The binder covered a patch of β-strands and adjoining loops on an FHA domain-containing protein from Gemmataceae. Leucine, valine and methionine side chains made much of this surface hydrophobic, with a cluster of arginines and a short loop of threonine, aspartate and glycine alongside them.

Target sequence: MRARLVSADGGPAIDLTKDMTLFGRDEDCDVRLEHKSVSKLHCVIVKTDGLLLLRDLGSTNGTRVNGQRVRRAALLPNDALAVANLKFVVKFGAELEKEDAEAGAKAKNDALAAQLRRNALPDVYPEPKTPKG

Starting sequence of the 92-residue minibinder: NNESIEEVIARTRRLIREAKRLIRELKAMGGSSAKLVEIIEMVLESAEEFFEEKLLDPSSPRNQENIRNLAEIALILVNMLKELREEDERNQ

Structure prediction before any mutation:
């Protein structure tokens, strides 16, 4: 099962490629989160074909799912996960494929909109003086 | 999928017992894997708690799905513990 944490704060997405992924500030973590608020060994996610099991490892500032501080949780697609103050949205399975397709379509539409705006609304229009040339 | 929910539950219990035994062995060996063994022990505790919670209503299709996934988690943890035991034995 493909699984990903999408940063809610514009940071890079995190692909959960291992059966067990360790999160923390410690350099030996699989996902190293270099923020003062993150514990050295903060939390862990174990991935199966149908389940993401989250366990907090006794972190100082906590691990939260949908705003609730948890010791453990079964994560669902689109759950809000916070590792201390770092915020993510959980994506896996068919929901991940849907979100990737929607993101691709939005990016294409945004690029088109920017192009149309540039062509249709110049900031300055000196054209009446230009035709002398 | 031919395995009954009762068979999954029994297998999950056996896997949890095996994981606990491996954890005790690894702690007694005192190898370089001690930190990771502690993390696995914490994960196993949470998996067992979640498993027992789902057993309160084992006829629920959602709970049965969760029980099957928890069996897979227990197997993952057992396999990781076996690999750590092999690694610690090589480093003696």
């Amino acid at each position: 099962m493909r699984a990903r944490l999408v940063s809610a704060d514009g940071g890079p997405a995190i692909d959960l490629t291992k059966d067990m992924t360790l999160f923390g500030r410690d350099e030996d973590c699989d996902v190293r989160l270099e923020h003062k608020s993150v514990s050295k060994l903060h939390c862990v996610i174990v991935k199966t074909d149908g389940l993401l099991l989250l366990r907090d490892l006794g972190s100082t500032n906590g691990t939260r799912v949908n705003g609730q501080r948890v010791r453990r949780a079964a994560l669902l697609p689109n759950d809000a996960l916070a590792v201390a103050n770092l915020k993510f949205v959980v994506k896996f399975g068919a929901e991940l494929e849907k979100e990737d397709a929607e993101a691709g379509a939005k990016a294409k539409n945004d690029a088109l909109a920017a192009q149309l705006r540039r062509n249709a609304l110049p900031d300055v229009y000196p054209e009446p003086k230009t035709p002398k040339g | 999928n031919n395995e009954s929910i009762e068979e999954v539950i029994a297998r999950t219990r056996r896997l949890i017992r095996e994981a606990k035994r491996l954890i005790r062995e690894l702690k007694a060996m005192g190898g370089s894997s001690a930190k990771l063994v502690e993390i696995i022990e914490m994960v196993l505790e949470s998996a067992e708690e979640f498993f027992e919670e789902k057993l309160l209503d084992p006829s629920s299709p959602r709970n049965q799905e969760n029980i099957r996934n928890l069996a897979e988690i227990a197997l993952i943890l057992v396999n990781m513990l076996k690999e750590l035991r092999e690694e610690d034995e090589r480093n003696q």

At the outset, the binder's second helix ran across target L22, L57 and L53 and met the arginines R55, R71 and R72. Its third helix covered target M20, V46 and the loop from T48 to G50. Each variant made one change to the reference, meaning the best design up to that point. All structures and effects on binding described here were predicted by computer, and none was measured in a laboratory.

The N69I variant's predicted affinity for the target fell sharply. On the third helix, N69 had hydrogen-bonded to target T48 and the backbone of G50 while resting against L51. Isoleucine's side chain can form neither bond, which may explain why the binder could no longer be placed reliably.

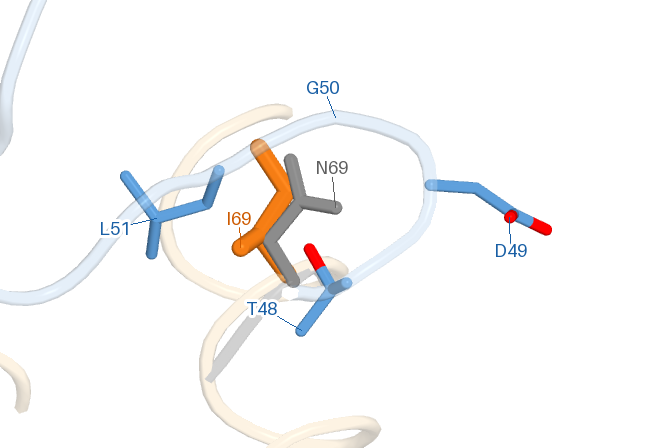
N69I laid onto the earlier pose near target T48, D49, G50 and L51, with the old side chain in gray, the new one in orange and target residues in blue. In every panel, a dashed line is a polar contact in that particular model; the text goes by what most predictions agree on, which may be fewer bonds.

Following L70N, the complex showed greatly impaired binding in the model. The third-helix leucine had leaned on target L51, and with asparagine no dependable arrangement emerged. A polar side chain probably suited this hydrophobic spot poorly, and asparagine also tends to destabilize helices.

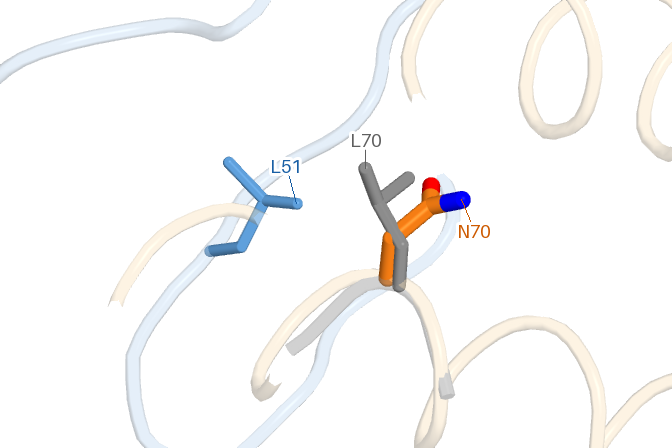
L70N superimposed on the earlier pose, beside target L51.

N69H raised predicted binding and became part of the reference. Histidine kept the hydrogen bond to target T48 and gave up the one to G50, but lay against the whole stretch from T48 to L51. Its ring seemed to offer broader contact with the loop while still supplying a polar partner.

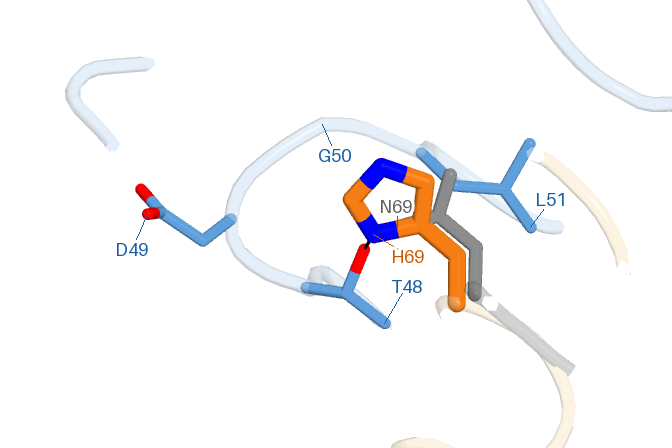
N69H with target T48, D49, G50 and L51.

Against this new reference, E49Y was predicted to be about equivalent and was not kept. The second-helix glutamate had formed salt bridges with target R71 and R72. Tyrosine rested on R72 instead, and binder F50 lost touch with target A74. An aromatic ring can pair well with arginine, perhaps well enough to offset those losses.

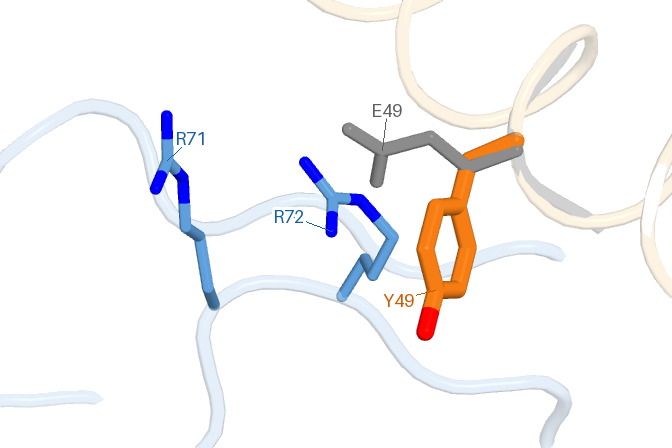
E49Y with target R71 and R72.

The E72Q variant's computed affinity increased, and the change was carried forward. This third-helix position stayed against target T48 and gained a hydrogen bond to the backbone of D49. Glutamine is close to glutamate in shape, but it can donate a hydrogen bond and brings no negative charge toward the target's aspartate. Either property could have helped.

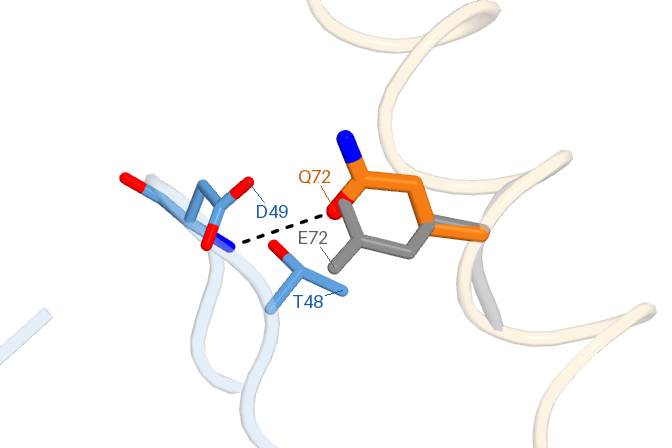
E72Q near target T48 and D49, with the old binder laid onto the new pose.

Following L36W, modelled binding was essentially unchanged, so the reference kept its leucine. That second-helix residue had only grazed target M20, whereas tryptophan settled against M20 and L22, and binder K35 gained a salt bridge to target D26. The added contacts brought no evident benefit.

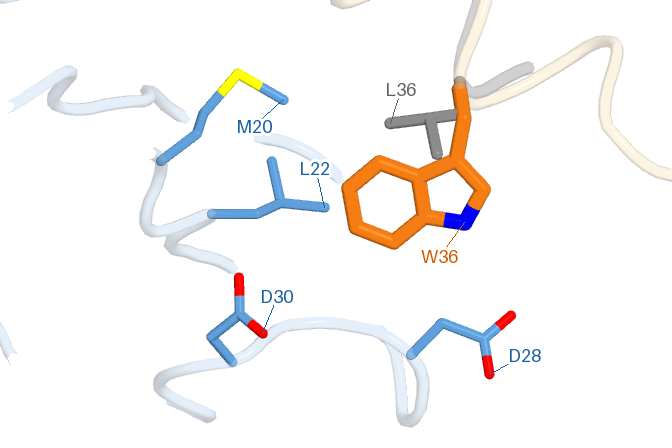
L36W with target M20, L22, D28 and D30.

R62F lowered predicted binding and was dropped. Neither arginine nor phenylalanine at this third-helix position made lasting contact with the target, so the contacts did not explain the decline.

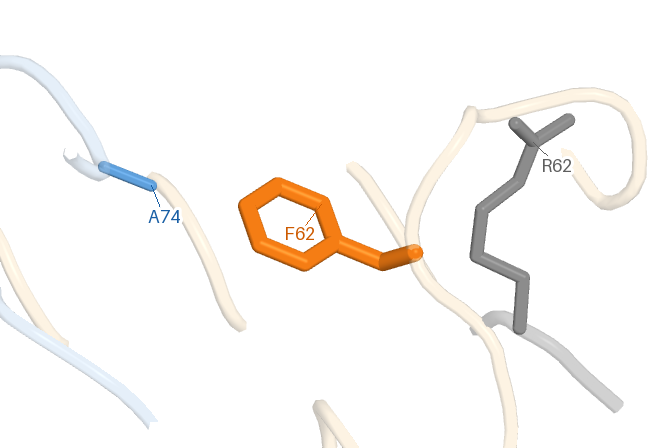
R62F and target A74, with the old binder superimposed on the new pose.

Compared with the reference, A47F was predicted to be far worse. On the second helix, alanine and phenylalanine alike only brushed target L53. Elsewhere, binder H69 lost its hydrogen bond to target T48 and its contact with D49, and binder E45 lost a salt bridge to target R71, although binder K35 gained one to target D26. The bulky ring may have disturbed how the helices sat together.

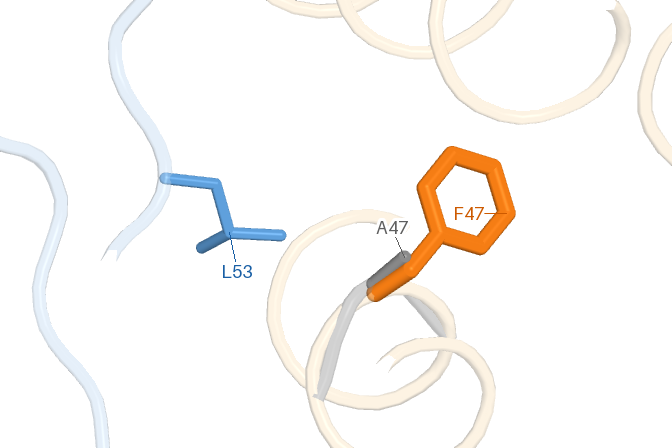
A47F beside target L53.

The M42E variant's expected affinity dropped steeply. From the second helix, methionine had lain along target R55 and L57. Glutamate kept the backbone hydrogen bond to R55 and the contact with L57, and formed a salt bridge with R55, while binder E45 lost its bridge to target R71. The new charge pair apparently could not replace methionine's nonpolar packing.

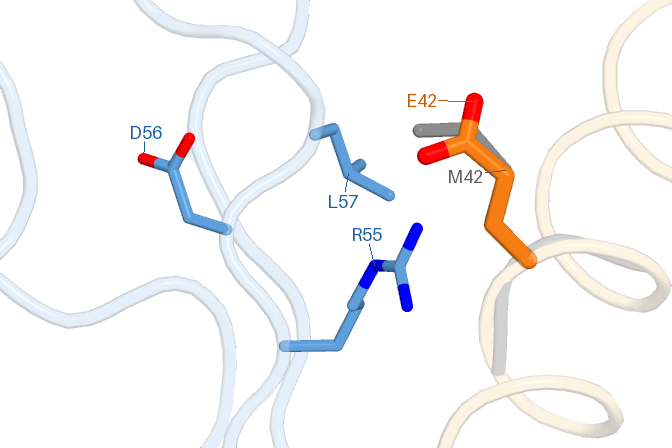
M42E near target R55, D56 and L57, with the old binder laid onto the new pose.

After F50L, the complex showed much the same predicted binding, and the change was not adopted. The second-helix phenylalanine had touched target L53, R72 and A73, while leucine reached only R72. This suggested that a smaller hydrophobic side chain could stand in for the ring.

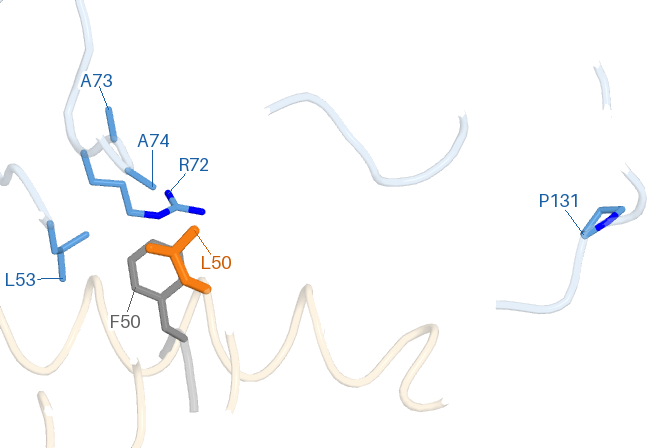
F50L with target L53, R72, A73 and A74.

V43L greatly weakened binding in the model. Valine on the second helix had met target V46. Leucine reached M20 and V44 as well, and binder I39 also gained contact with target V44. Those gains did not account for the result, though one possibility is that the extra carbon crowded an already snug fit.

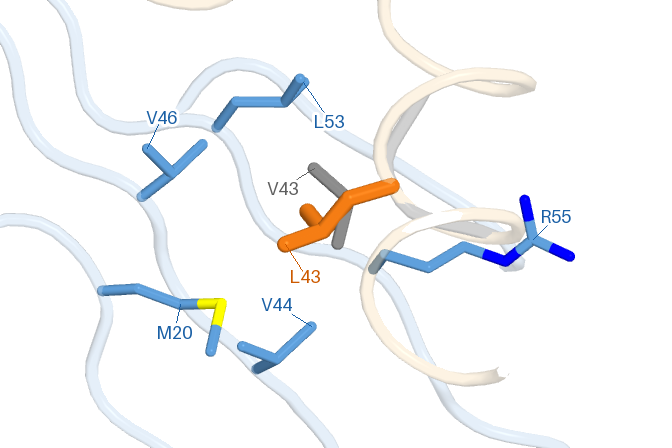
V43L with target M20, V44, V46, L53 and R55.

Relative to the reference, I39L was computed to bind far worse. The second-helix isoleucine had nestled against target L22 and L57, and with leucine the binder's position became uncertain. Because the two residues share their size and hydrophobic character, the site probably depended on where the side chain branched.

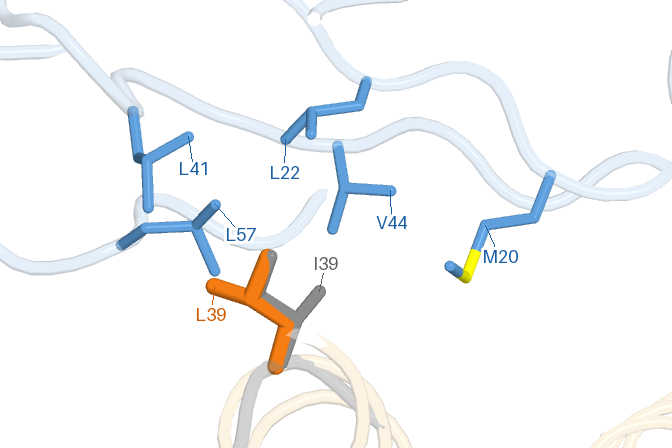
I39L laid onto the earlier pose, among target M20, L22, L41, V44 and L57.

The R62I variant's predicted affinity was roughly maintained, and the reference stood. Like arginine, isoleucine had no persistent contact with the target. The earlier decline with phenylalanine was therefore unlikely to reflect simply the loss of a positive charge.

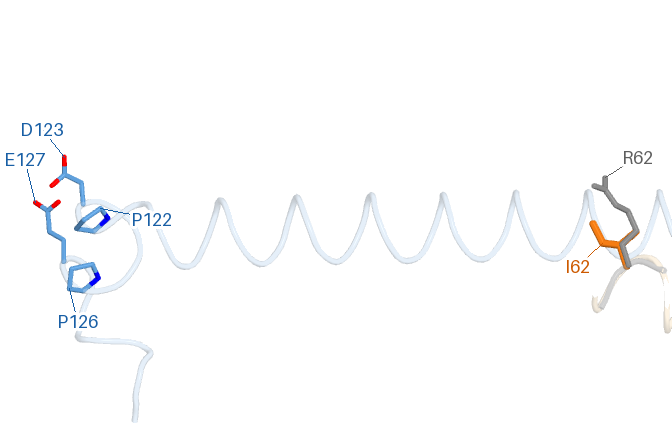
R62I with target P122, D123, P126 and E127.

Following L70I, computed binding was about the same, and leucine was retained. In this reference L70 only skimmed target L51, and isoleucine made no consistent contact. Taken with L70N, which was tried on the starting design, this hinted that hydrophobic character mattered more than direct contact, perhaps by supporting the binder's own fold.

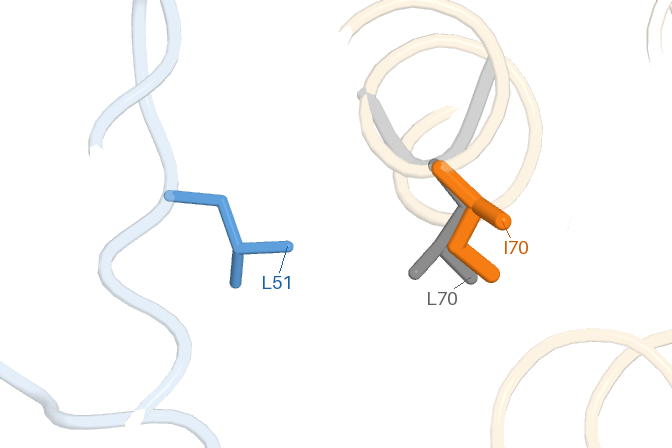
L70I beside target L51.

I73W reduced predicted binding severely. From the third helix, isoleucine had fitted against target V46, T48 and L53. Tryptophan yielded no trustworthy model of the complex, most likely because its double ring was too large for that space.

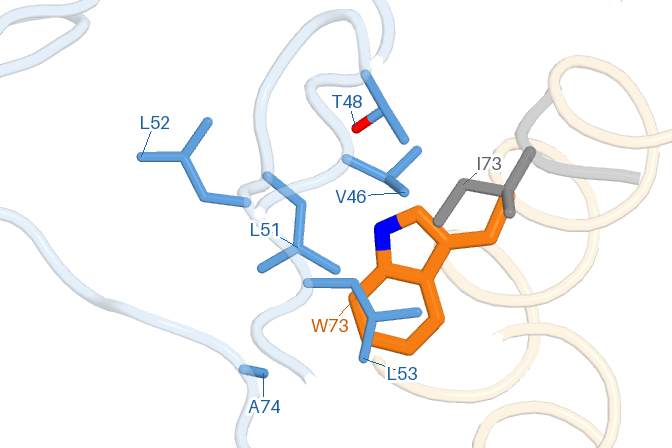
I73W with target V46, T48, L51 and L53.

Set against the reference, the reversal H69N was predicted to be about equal, so histidine stayed. Asparagine kept the hydrogen bond to target T48 and recovered the one to the G50 backbone, while binder Q72 gained packing against target D49. Histidine's earlier advantage was no longer apparent, possibly because glutamine now engaged the same loop.

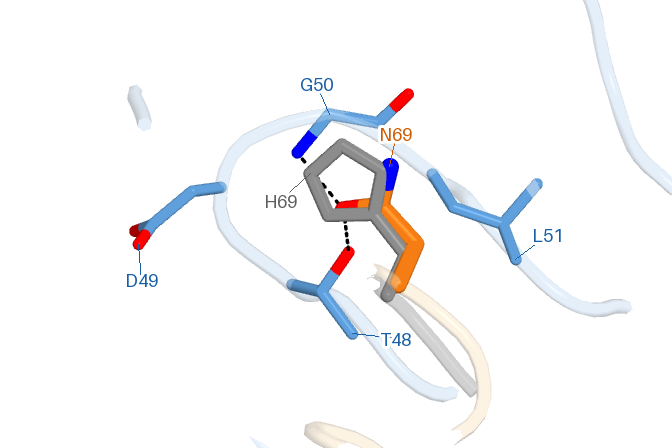
H69N with target T48, D49, G50 and L51.

The S46Q variant's modelled affinity decreased greatly. The small second-helix serine had hydrogen-bonded to target R55 and touched R72. Glutamine bonded to the backbone of target L54 instead and pressed against L53, R55 and R72. Meanwhile, binder E45 and E49 lost their salt bridges to target R71, and binder F50 parted from target A73. The longer side chain seemed to make its contacts at its neighbors' expense.

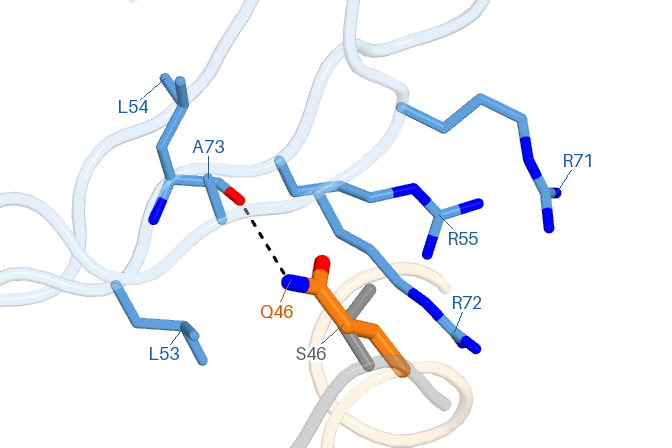
S46Q with target L53, L54, R55, R71, R72 and A73.

After F50Q, predicted binding was severely impaired. Where phenylalanine had rested on target L53, R72 and A73, glutamine left the binder without a well-defined placement. Since leucine had been tolerated, the likely cause was lost hydrophobicity more than the missing ring.

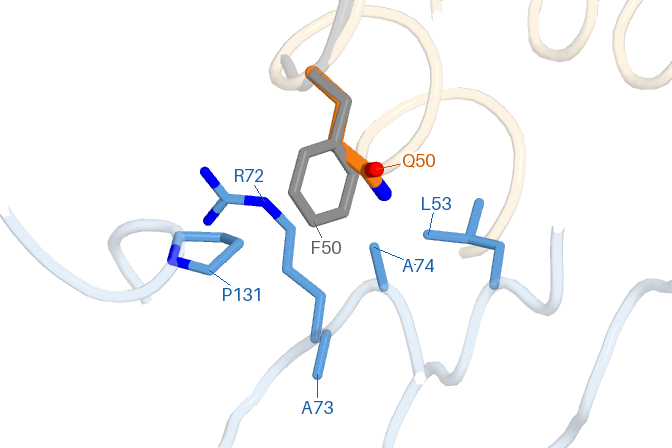
F50Q superimposed on the earlier pose, near target L53, R72, A73 and A74.

I39Y cut expected binding sharply. Tyrosine kept neither of isoleucine's contacts with target L22 and L57 and found no stable replacement. The binder shifted, separating its K35 from target L41, its E45 from target R71 and its S46 from target R72. As with leucine, the result pointed to a site selective for shape.

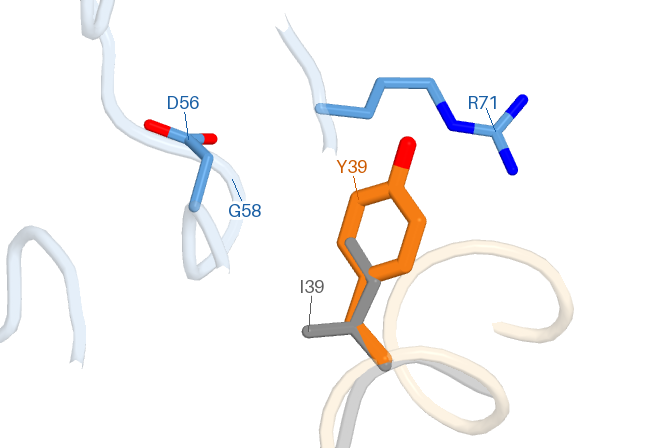
I39Y near target D56, G58 and R71, with the old binder laid onto the new pose.

The best design overall carried N69H and E72Q. It was predicted to bind far better than the starting design, and its interface was modelled with confidence.

Final sequence: NNESIEEVIARTRRLIREAKRLIRELKAMGGSSAKLVEIIEMVLESAEEFFEEKLLDPSSPRNQENIRHLAQIALILVNMLKELREEDERNQ

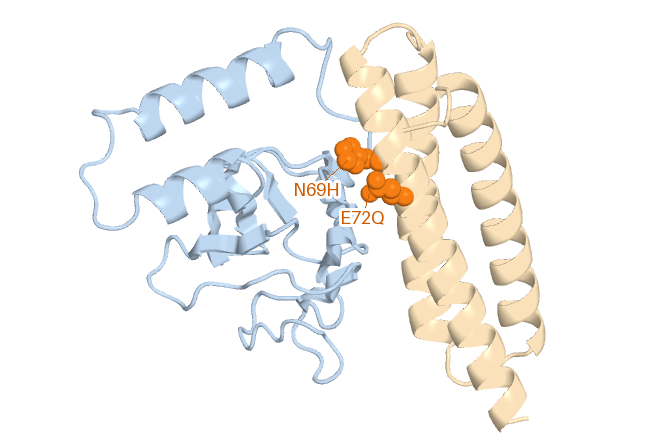
The final complex, with the target in pale blue, the binder in pale orange and the changed side chains H69 and Q72 as orange spheres.

For this target, the predictions favored closely fitted hydrophobic residues: binder I39 on target L22 and L57, M42 along target R55 and L57, V43 on target V46, and I73 against target V46, T48 and L53. Binder positions 50 and 70 accepted another hydrophobic residue but fared badly with a polar amide. Facing the target's arginines, the favored design had a small hydrogen-bonding serine at 46 and glutamates at 45, 49 and 53, although tyrosine served about as well at 49 and the other two were never varied.

Both predicted gains came at the target's T48 to G50 loop, which suited a neutral hydrogen-bond donor at binder position 72 and, with that glutamine present, either histidine or asparagine at 69. The predictions argued against larger side chains at binder positions 43, 46, 47 and 73, a different shape at 39, a negative charge at 42, phenylalanine at 62 and isoleucine at 69. Extra contacts alone were a poor guide to predicted binding, especially when existing ones were lost in making them.